User: The target is the DUF86 domain-containing protein from Thermosphaera aggregans: MLDVSEKIISRATDLTNLLMLKYITMLEDLKVYEAEVESSDMSPEDKEATLSMINLLKNIVVKEIYSLAAEGLFNGNNAHEGVTF

The starting nanobody, numbered sequentially like the target, is: EVQLVESGGGLVQAGGSLRLSCAASGFSLSGGFIYWYRQAPGKEREWVAAIYPGDNTYYADSVKGRFTISRDNSKNTVYLQMNSLKPEDTAVYYCNVYIIDSDGDVDKYWGQGTQVTVSS

Predicted complex (target, then binder):
Amino acid sequence: MLDVSEKIISRATDLTNLLMLKYITMLEDLKVYEAEVESSDMSPEDKEATLSMINLLKNIVVKEIYSLAAEGLFNGNNAHEGVTF
Amino acid sequence: EVQLVESGGGLVQAGGSLRLSCAASGFSLSGGFIYWYRQAPGKEREWVAAIYPGDNTYYADSVKGRFTISRDNSKNTVYLQMNSLKPEDTAVYYCNVYIIDSDGDVDKYWGQGTQVTVSS
């Protein structure tokens, strides 16, 4: 049994899960930041510019999340076979 | 109205099996990012398993090969099948779900937890 490739694939799978949690945390942080901007003393023009930037960042992170979820590294059940899912 | 309810915990001898359930009401688990965590007495909560949209699954090293996460969308329920249980698996197990909409807004839900006790 060649368990070296299985260990490498298992580790890459663990890192993918950790990266996913980091992306989700970024969305949570952007939601908090959005609320802080909305309730702030900023001028209406500065609020609009800042909220537009926050929405752009949300879109980027969401795209990364679903791209990562769809690609999955070898699907954990068949990782050593190289089968795509 | 919205809730996650874990069930299936209990007392089991080492080497035994349990199946935990996490049933959602008031929202759909379909398309959700779903996690199981556990917390043993005096320890920090630790991640156990995850299932993502598209059904890719991920496991902590301590449970790989023994635990299996799965989803049944027709019952709006996620499962954690736990085999070859060890005393160190003793903990309260929590279900956690993230729902992300197309606008990038994320909702987070936690269940109340279900106790798993593995005796030697």

Model: Every structure and effect described here comes from computational prediction, with nothing measured.

User: The first trial makes two nanobody mutations, Y59H and K108Y. Y59 in CDR2 grazes target D14, and K108 in CDR3 forms a salt bridge with target E28. Is the pair likely to strengthen binding?

Model: No, it probably weakens it, so the starting design remains the reference. H59 still grazes D14, while Y108 rests against E28 without a charge to pair with it. The lost salt bridge may matter, but either mutation could be responsible.

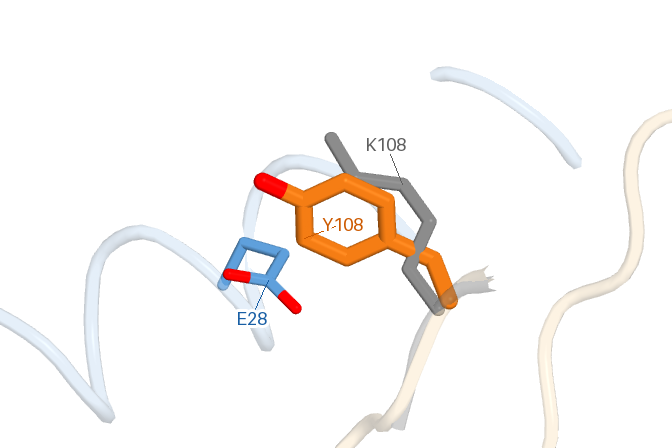
K108Y is shown beside target E28, with the old side chain gray, the new one orange and the target blue. The close-ups each come from a single predicted structure, whose polar contacts are dashed; a bond that most other predictions lack is treated as absent in the text.

User: Y35 in CDR1 lies against target L21, and Y52 in CDR2 hydrogen-bonds to target N17 and contacts M20. If I drop Y35E with Y52M from the panel, do I miss a better binder?

Model: No, predicted binding declines sharply. The variant cannot be placed reliably on the target. Plausible causes are a charge beside the greasy L21 and methionine's inability to replace tyrosine's hydrogen bonds.

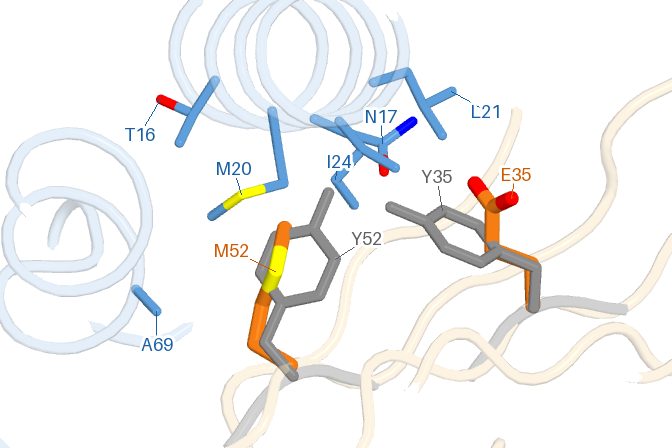
Y35E and Y52M are overlaid on the reference pose near target N17, M20 and L21.

User: Suppose G31S and D105L go in. G31 in CDR1 brushes target Y66, while D105 in CDR3 pairs with target K58 but sits near the like-charged E34. What happens?

Model: Binding would probably weaken. S31 still brushes Y66, and L105 finds no lasting partner. Binder I100 and D103 gain contacts, but V106 and D107 lose their bonds to target K31. Giving up salt bridges may outweigh any relief from repulsion.

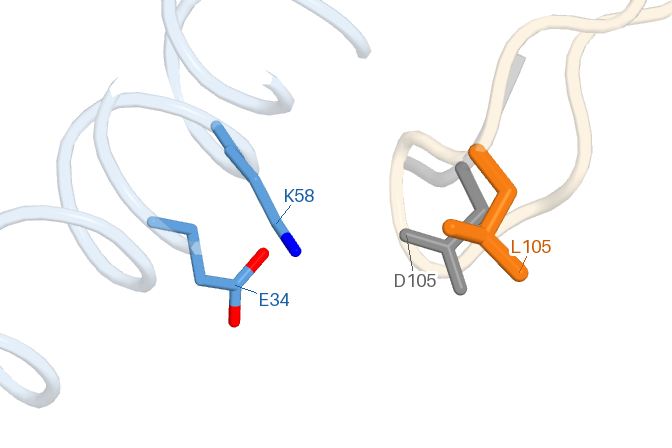
D105L is shown with target E34 and K58.

User: F33 in CDR1 nestles among target M20, I24, I65 and Y66, and Y98 in CDR3 touches I24. Are F33Y and Y98F together likely to help?

Model: No, they probably weaken binding. F98 keeps I24 and adds target E28, but Y33 loses Y66, and binder N56 loses its hydrogen bond to the backbone of target A69. An added hydroxyl may fit the hydrophobic patch poorly, though this trial cannot separate the mutations.

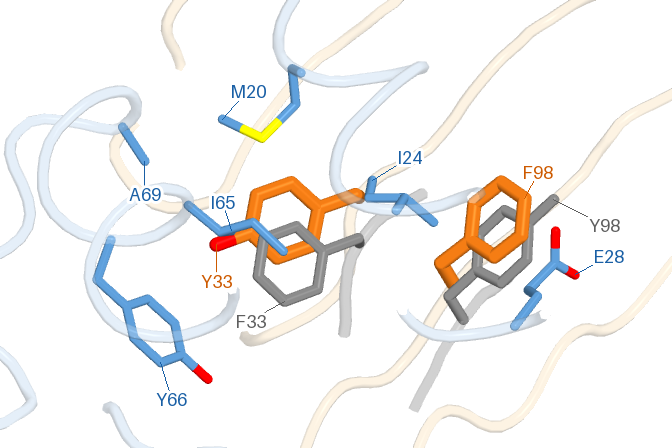
F33Y and Y98F are shown with target M20, I24, E28, I65 and Y66.

User: G31V with F33K replaces the glycine near target Y66 and that same central ring. Would skipping it cost me a better binder?

Model: No, binding is predicted to fall steeply, and no dependable binding mode emerges. Lysine would bring a charge into a hydrophobic patch, and valine could strain a loop that uses glycine's flexibility.

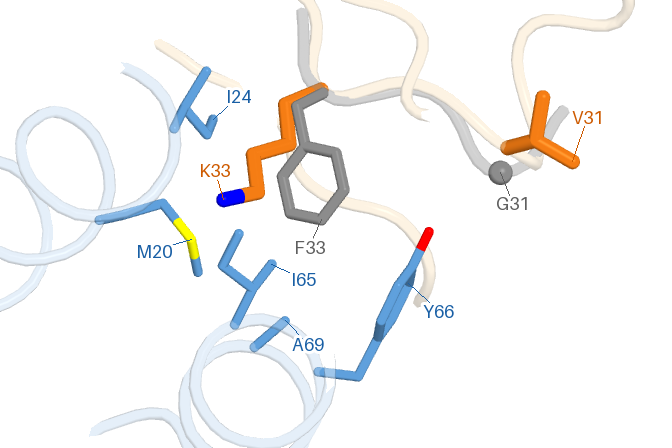
G31V and F33K are overlaid on the reference pose near target M20, I24, I65 and Y66.

User: V106 in CDR3 sits against target L27 and E28, with its backbone hydrogen-bonded to target K31. What would V106K do?

Model: It would probably weaken binding greatly. The model no longer settles on a pose. Although E28 offers an opposite charge, the spot seems to need a compact nonpolar side chain against L27.

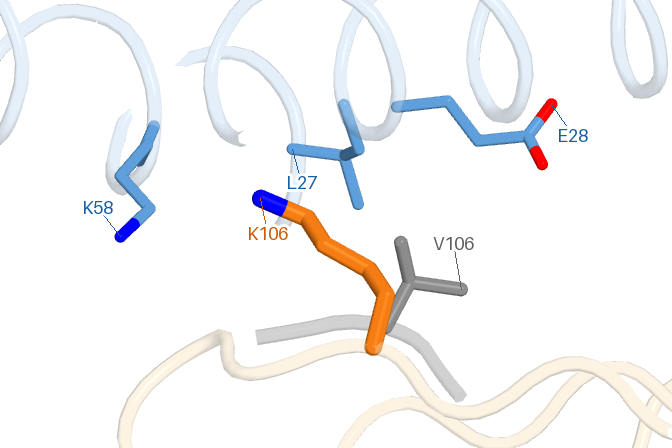
V106K is overlaid on the reference pose near target L27, E28 and K58.

User: Are Y52G and Y59L likely to strengthen binding? They replace the tyrosine contacting target N17 and M20 and the one grazing D14.

Model: No, they probably weaken it severely, leaving no trustworthy pose. Glycine removes both the packing and the hydrogen-bonding group at 52, which makes it the likelier cause, though Y59L may contribute.

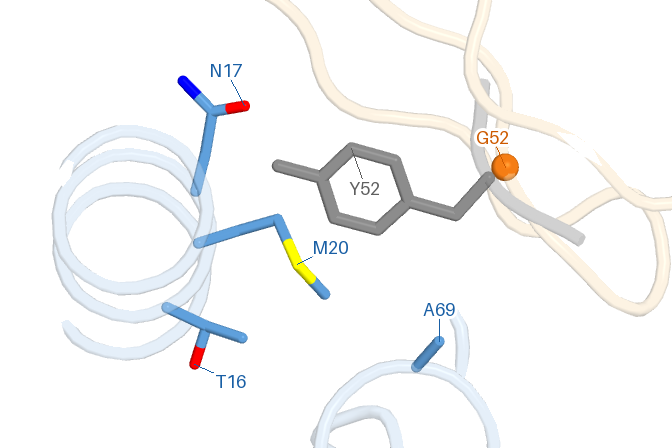
Y52G is overlaid on the reference pose near target N17 and M20.

User: Y52R changes that same partner of N17 and M20, alongside T57E at a CDR2 position with no regular target contact. Would I miss anything by dropping them?

Model: No, predicted binding declines. R52 keeps a hydrogen bond to N17 and the M20 contact but loses the bond to N17's backbone, while E57 stays unengaged. Arginine may replace tyrosine only partly, although the added charge at 57 could also matter.

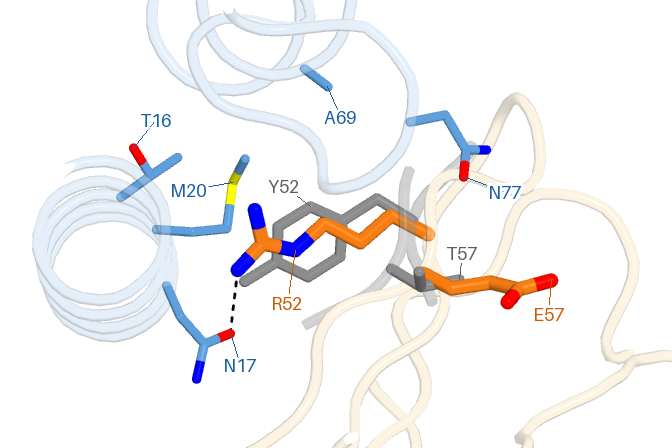
Y52R and T57E are shown with target N17, M20, A69 and N77.

User: Suppose P53, which skims target Y66 and A69 from CDR2, becomes glycine. What does P53G do?

Model: Probably little at all, so the reference stands. G53 skims only A69. Neither the proline's rigidity nor its light contact appears essential.

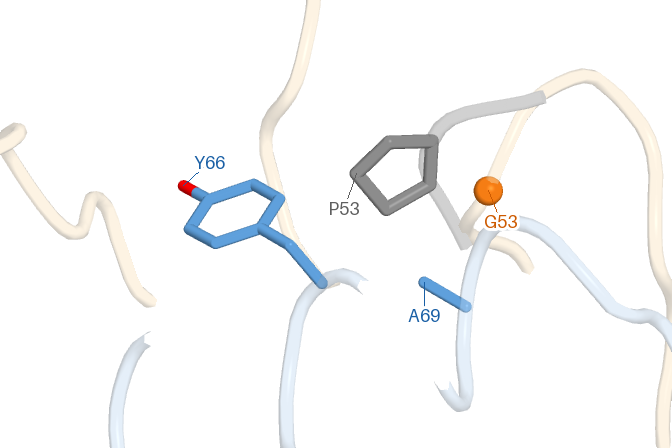
P53G is shown with target Y66 and A69.

User: Y58 in CDR2 covers target T13, T16 and N17. Is Y58L likely to strengthen binding when combined with K108Y, which replaces the salt-bridge partner of target E28?

Model: No, the pair is probably neutral. L58 covers the same residues, and Y108 leans on E28. Elsewhere, binder N56, D105 and V106 gain contacts while F33, Y52 and V106 lose others, perhaps balancing out. So K108Y does not lower predicted binding in every combination.

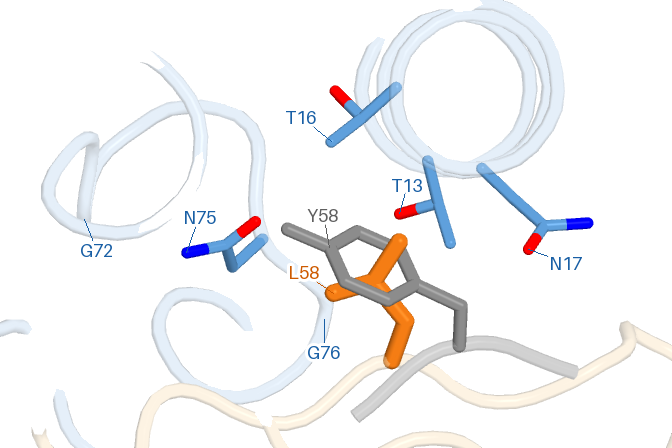
Y58L is shown with target T13, T16 and N17.

User: T57 has no consistent partner on the target. Would leaving out T57L mean missing a better binder?

Model: No, it is predicted to bind about the same. L57 makes no stable contact either, so the extra hydrophobic surface presumably goes unused.

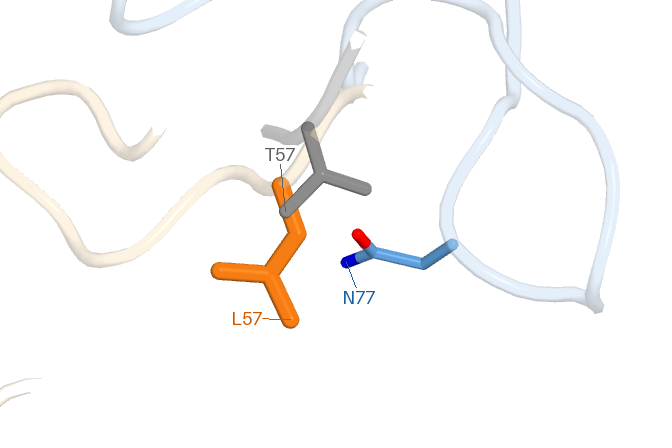
T57L is shown with target N77.

User: What if Y58N alone replaces the ring over target T13, T16 and N17?

Model: Binding would probably change little. N58 hydrogen-bonds to the T13 backbone and touches N17, but loses T16. The new bond may compensate for reduced packing.

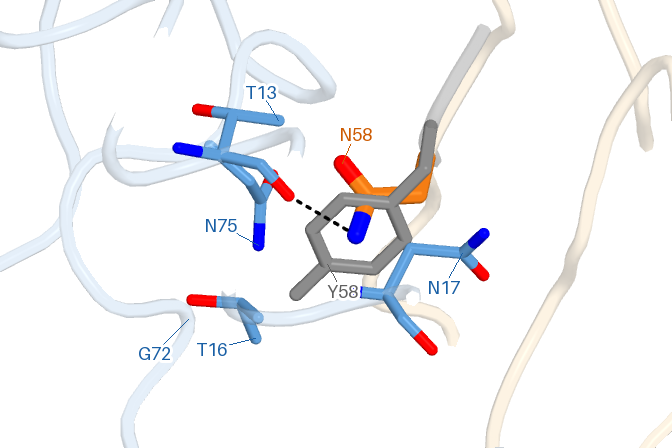
Y58N is shown with target T13, T16 and N17.

User: G104 in CDR3 only just reaches target L27, K58 and V62, and K108 pairs with target E28. Are G104A and K108R likely to strengthen binding?

Model: Yes, likely, and this variant becomes the reference. A104 settles against K58 and V62, while R108 keeps the salt bridge and also lies against E28. Both seem to add packing without sacrificing a charge pair, though their separate contributions are unknown.

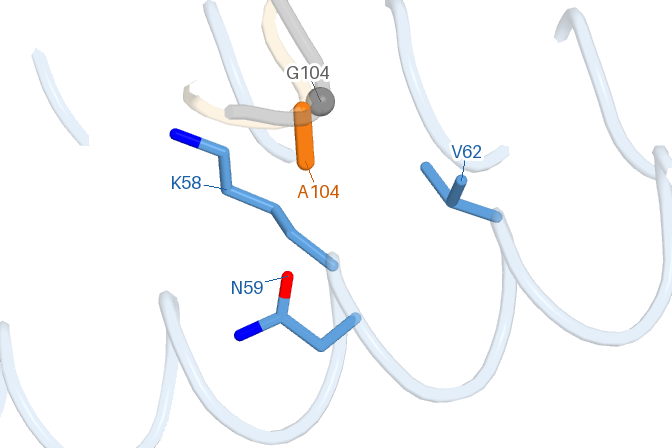
G104A is shown with target K58, N59 and V62.

User: In this reference, Y58 contacts target T13, T16 and N75 and hydrogen-bonds to the E71 backbone. Would dropping Y58H mean missing a better binder?

Model: Yes, keep it; it is predicted to bind better and joins G104A and K108R in the new reference. H58 sits over T13, T16 and N17. A smaller polar ring may suit this polar patch, but the contacts alone don't explain the gain, since L58 touches the same residues.

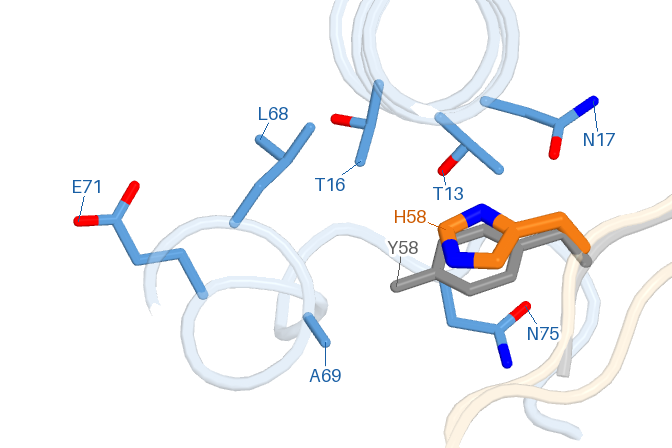
Y58H is shown with target T13, T16, N17, E71 and N75.

User: Suppose Y98, resting on target I24, is changed by itself. What does Y98F do?

Model: It would probably weaken binding. F98 still touches I24, but binder F33 no longer does. The hydroxyl may help position the surrounding side chains, and its loss could also contribute to the earlier decline with F33Y.

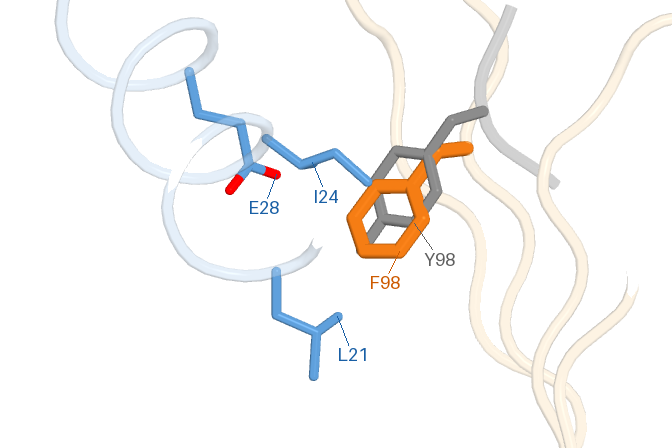
Y98F is shown with target L21, I24 and E28.

User: H58 covers target T13, T16 and N17, and A104 meets target K58 and V62. Are H58N and A104L likely to improve binding?

Model: No, they probably weaken it. N58 bonds to the T13 backbone and touches target F74, but leaves T16 and N17. L104 adds target N59, and binder D105 gains target K31. Since asparagine earlier only matches tyrosine, losing histidine could explain the decline without leucine being harmful.

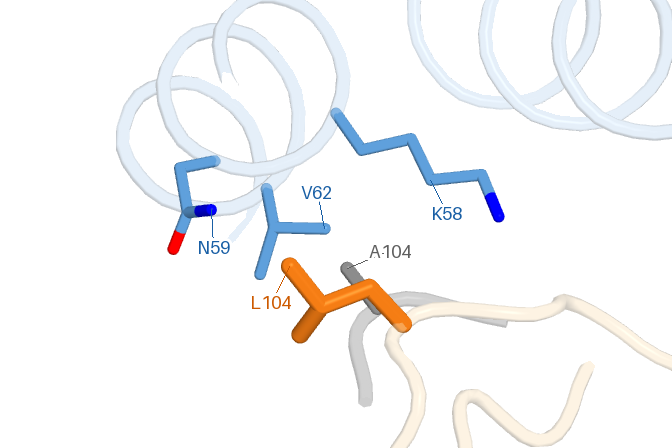
A104L is shown with target K58, N59 and V62.

User: I100 in CDR3 fits against target L27, V62 and I65. If I skip I100L, do I miss a better binder?

Model: No, predicted binding drops sharply. L100 keeps L27 and I65 but trades V62 for target Y66. Isoleucine branches closer to the backbone, and that shape may matter here, though the modest contact change hardly explains so large a loss.

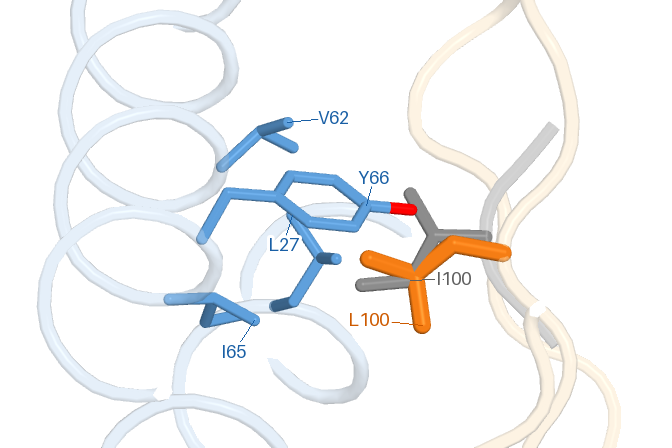
I100L is shown with target L27, V62, I65 and Y66.

User: Which design comes out best overall?

Model: The one carrying Y58H, G104A and K108R. It is predicted to bind far better than the start, with moderate confidence in the modelled interface. Its sequence is: EVQLVESGGGLVQAGGSLRLSCAASGFSLSGGFIYWYRQAPGKEREWVAAIYPGDNTHYADSVKGRFTISRDNSKNTVYLQMNSLKPEDTAVYYCNVYIIDSDADVDRYWGQGTQVTVSS

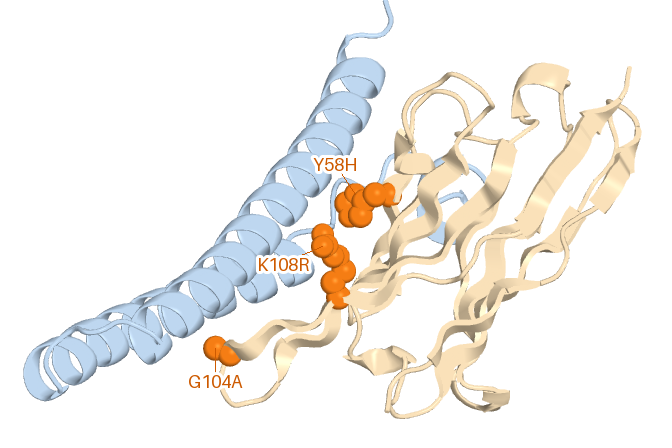
The final complex shows the target in pale blue, the binder in pale orange and the mutated side chains as orange spheres.

User: What does this target want from a binder?

Model: The predictions favor closely fitted nonpolar side chains on the helical patch formed by target M20, I24, L27, V62, I65 and Y66. Binder I100, V106 and Y98 each have direct support from single mutations. Keeping F33, Y35 and Y52 also looks wise, although they change only in pairs, with the tyrosines both packing and hydrogen-bonding to target N17.

Around that core, the predictions favor histidine at binder 58 over target T13, T16 and N17, and alanine at 104 together with arginine at 108. They also support retaining the salt bridges from binder R108 to target E28, D105 to K58 and D107 to K31. Binder positions 53 and 57 tolerate the single changes tried. Avoid putting charges into the hydrophobic patch or stripping the tyrosine from 52, and don't assume conservative swaps are safe, since I100L and Y98F both reduce predicted binding.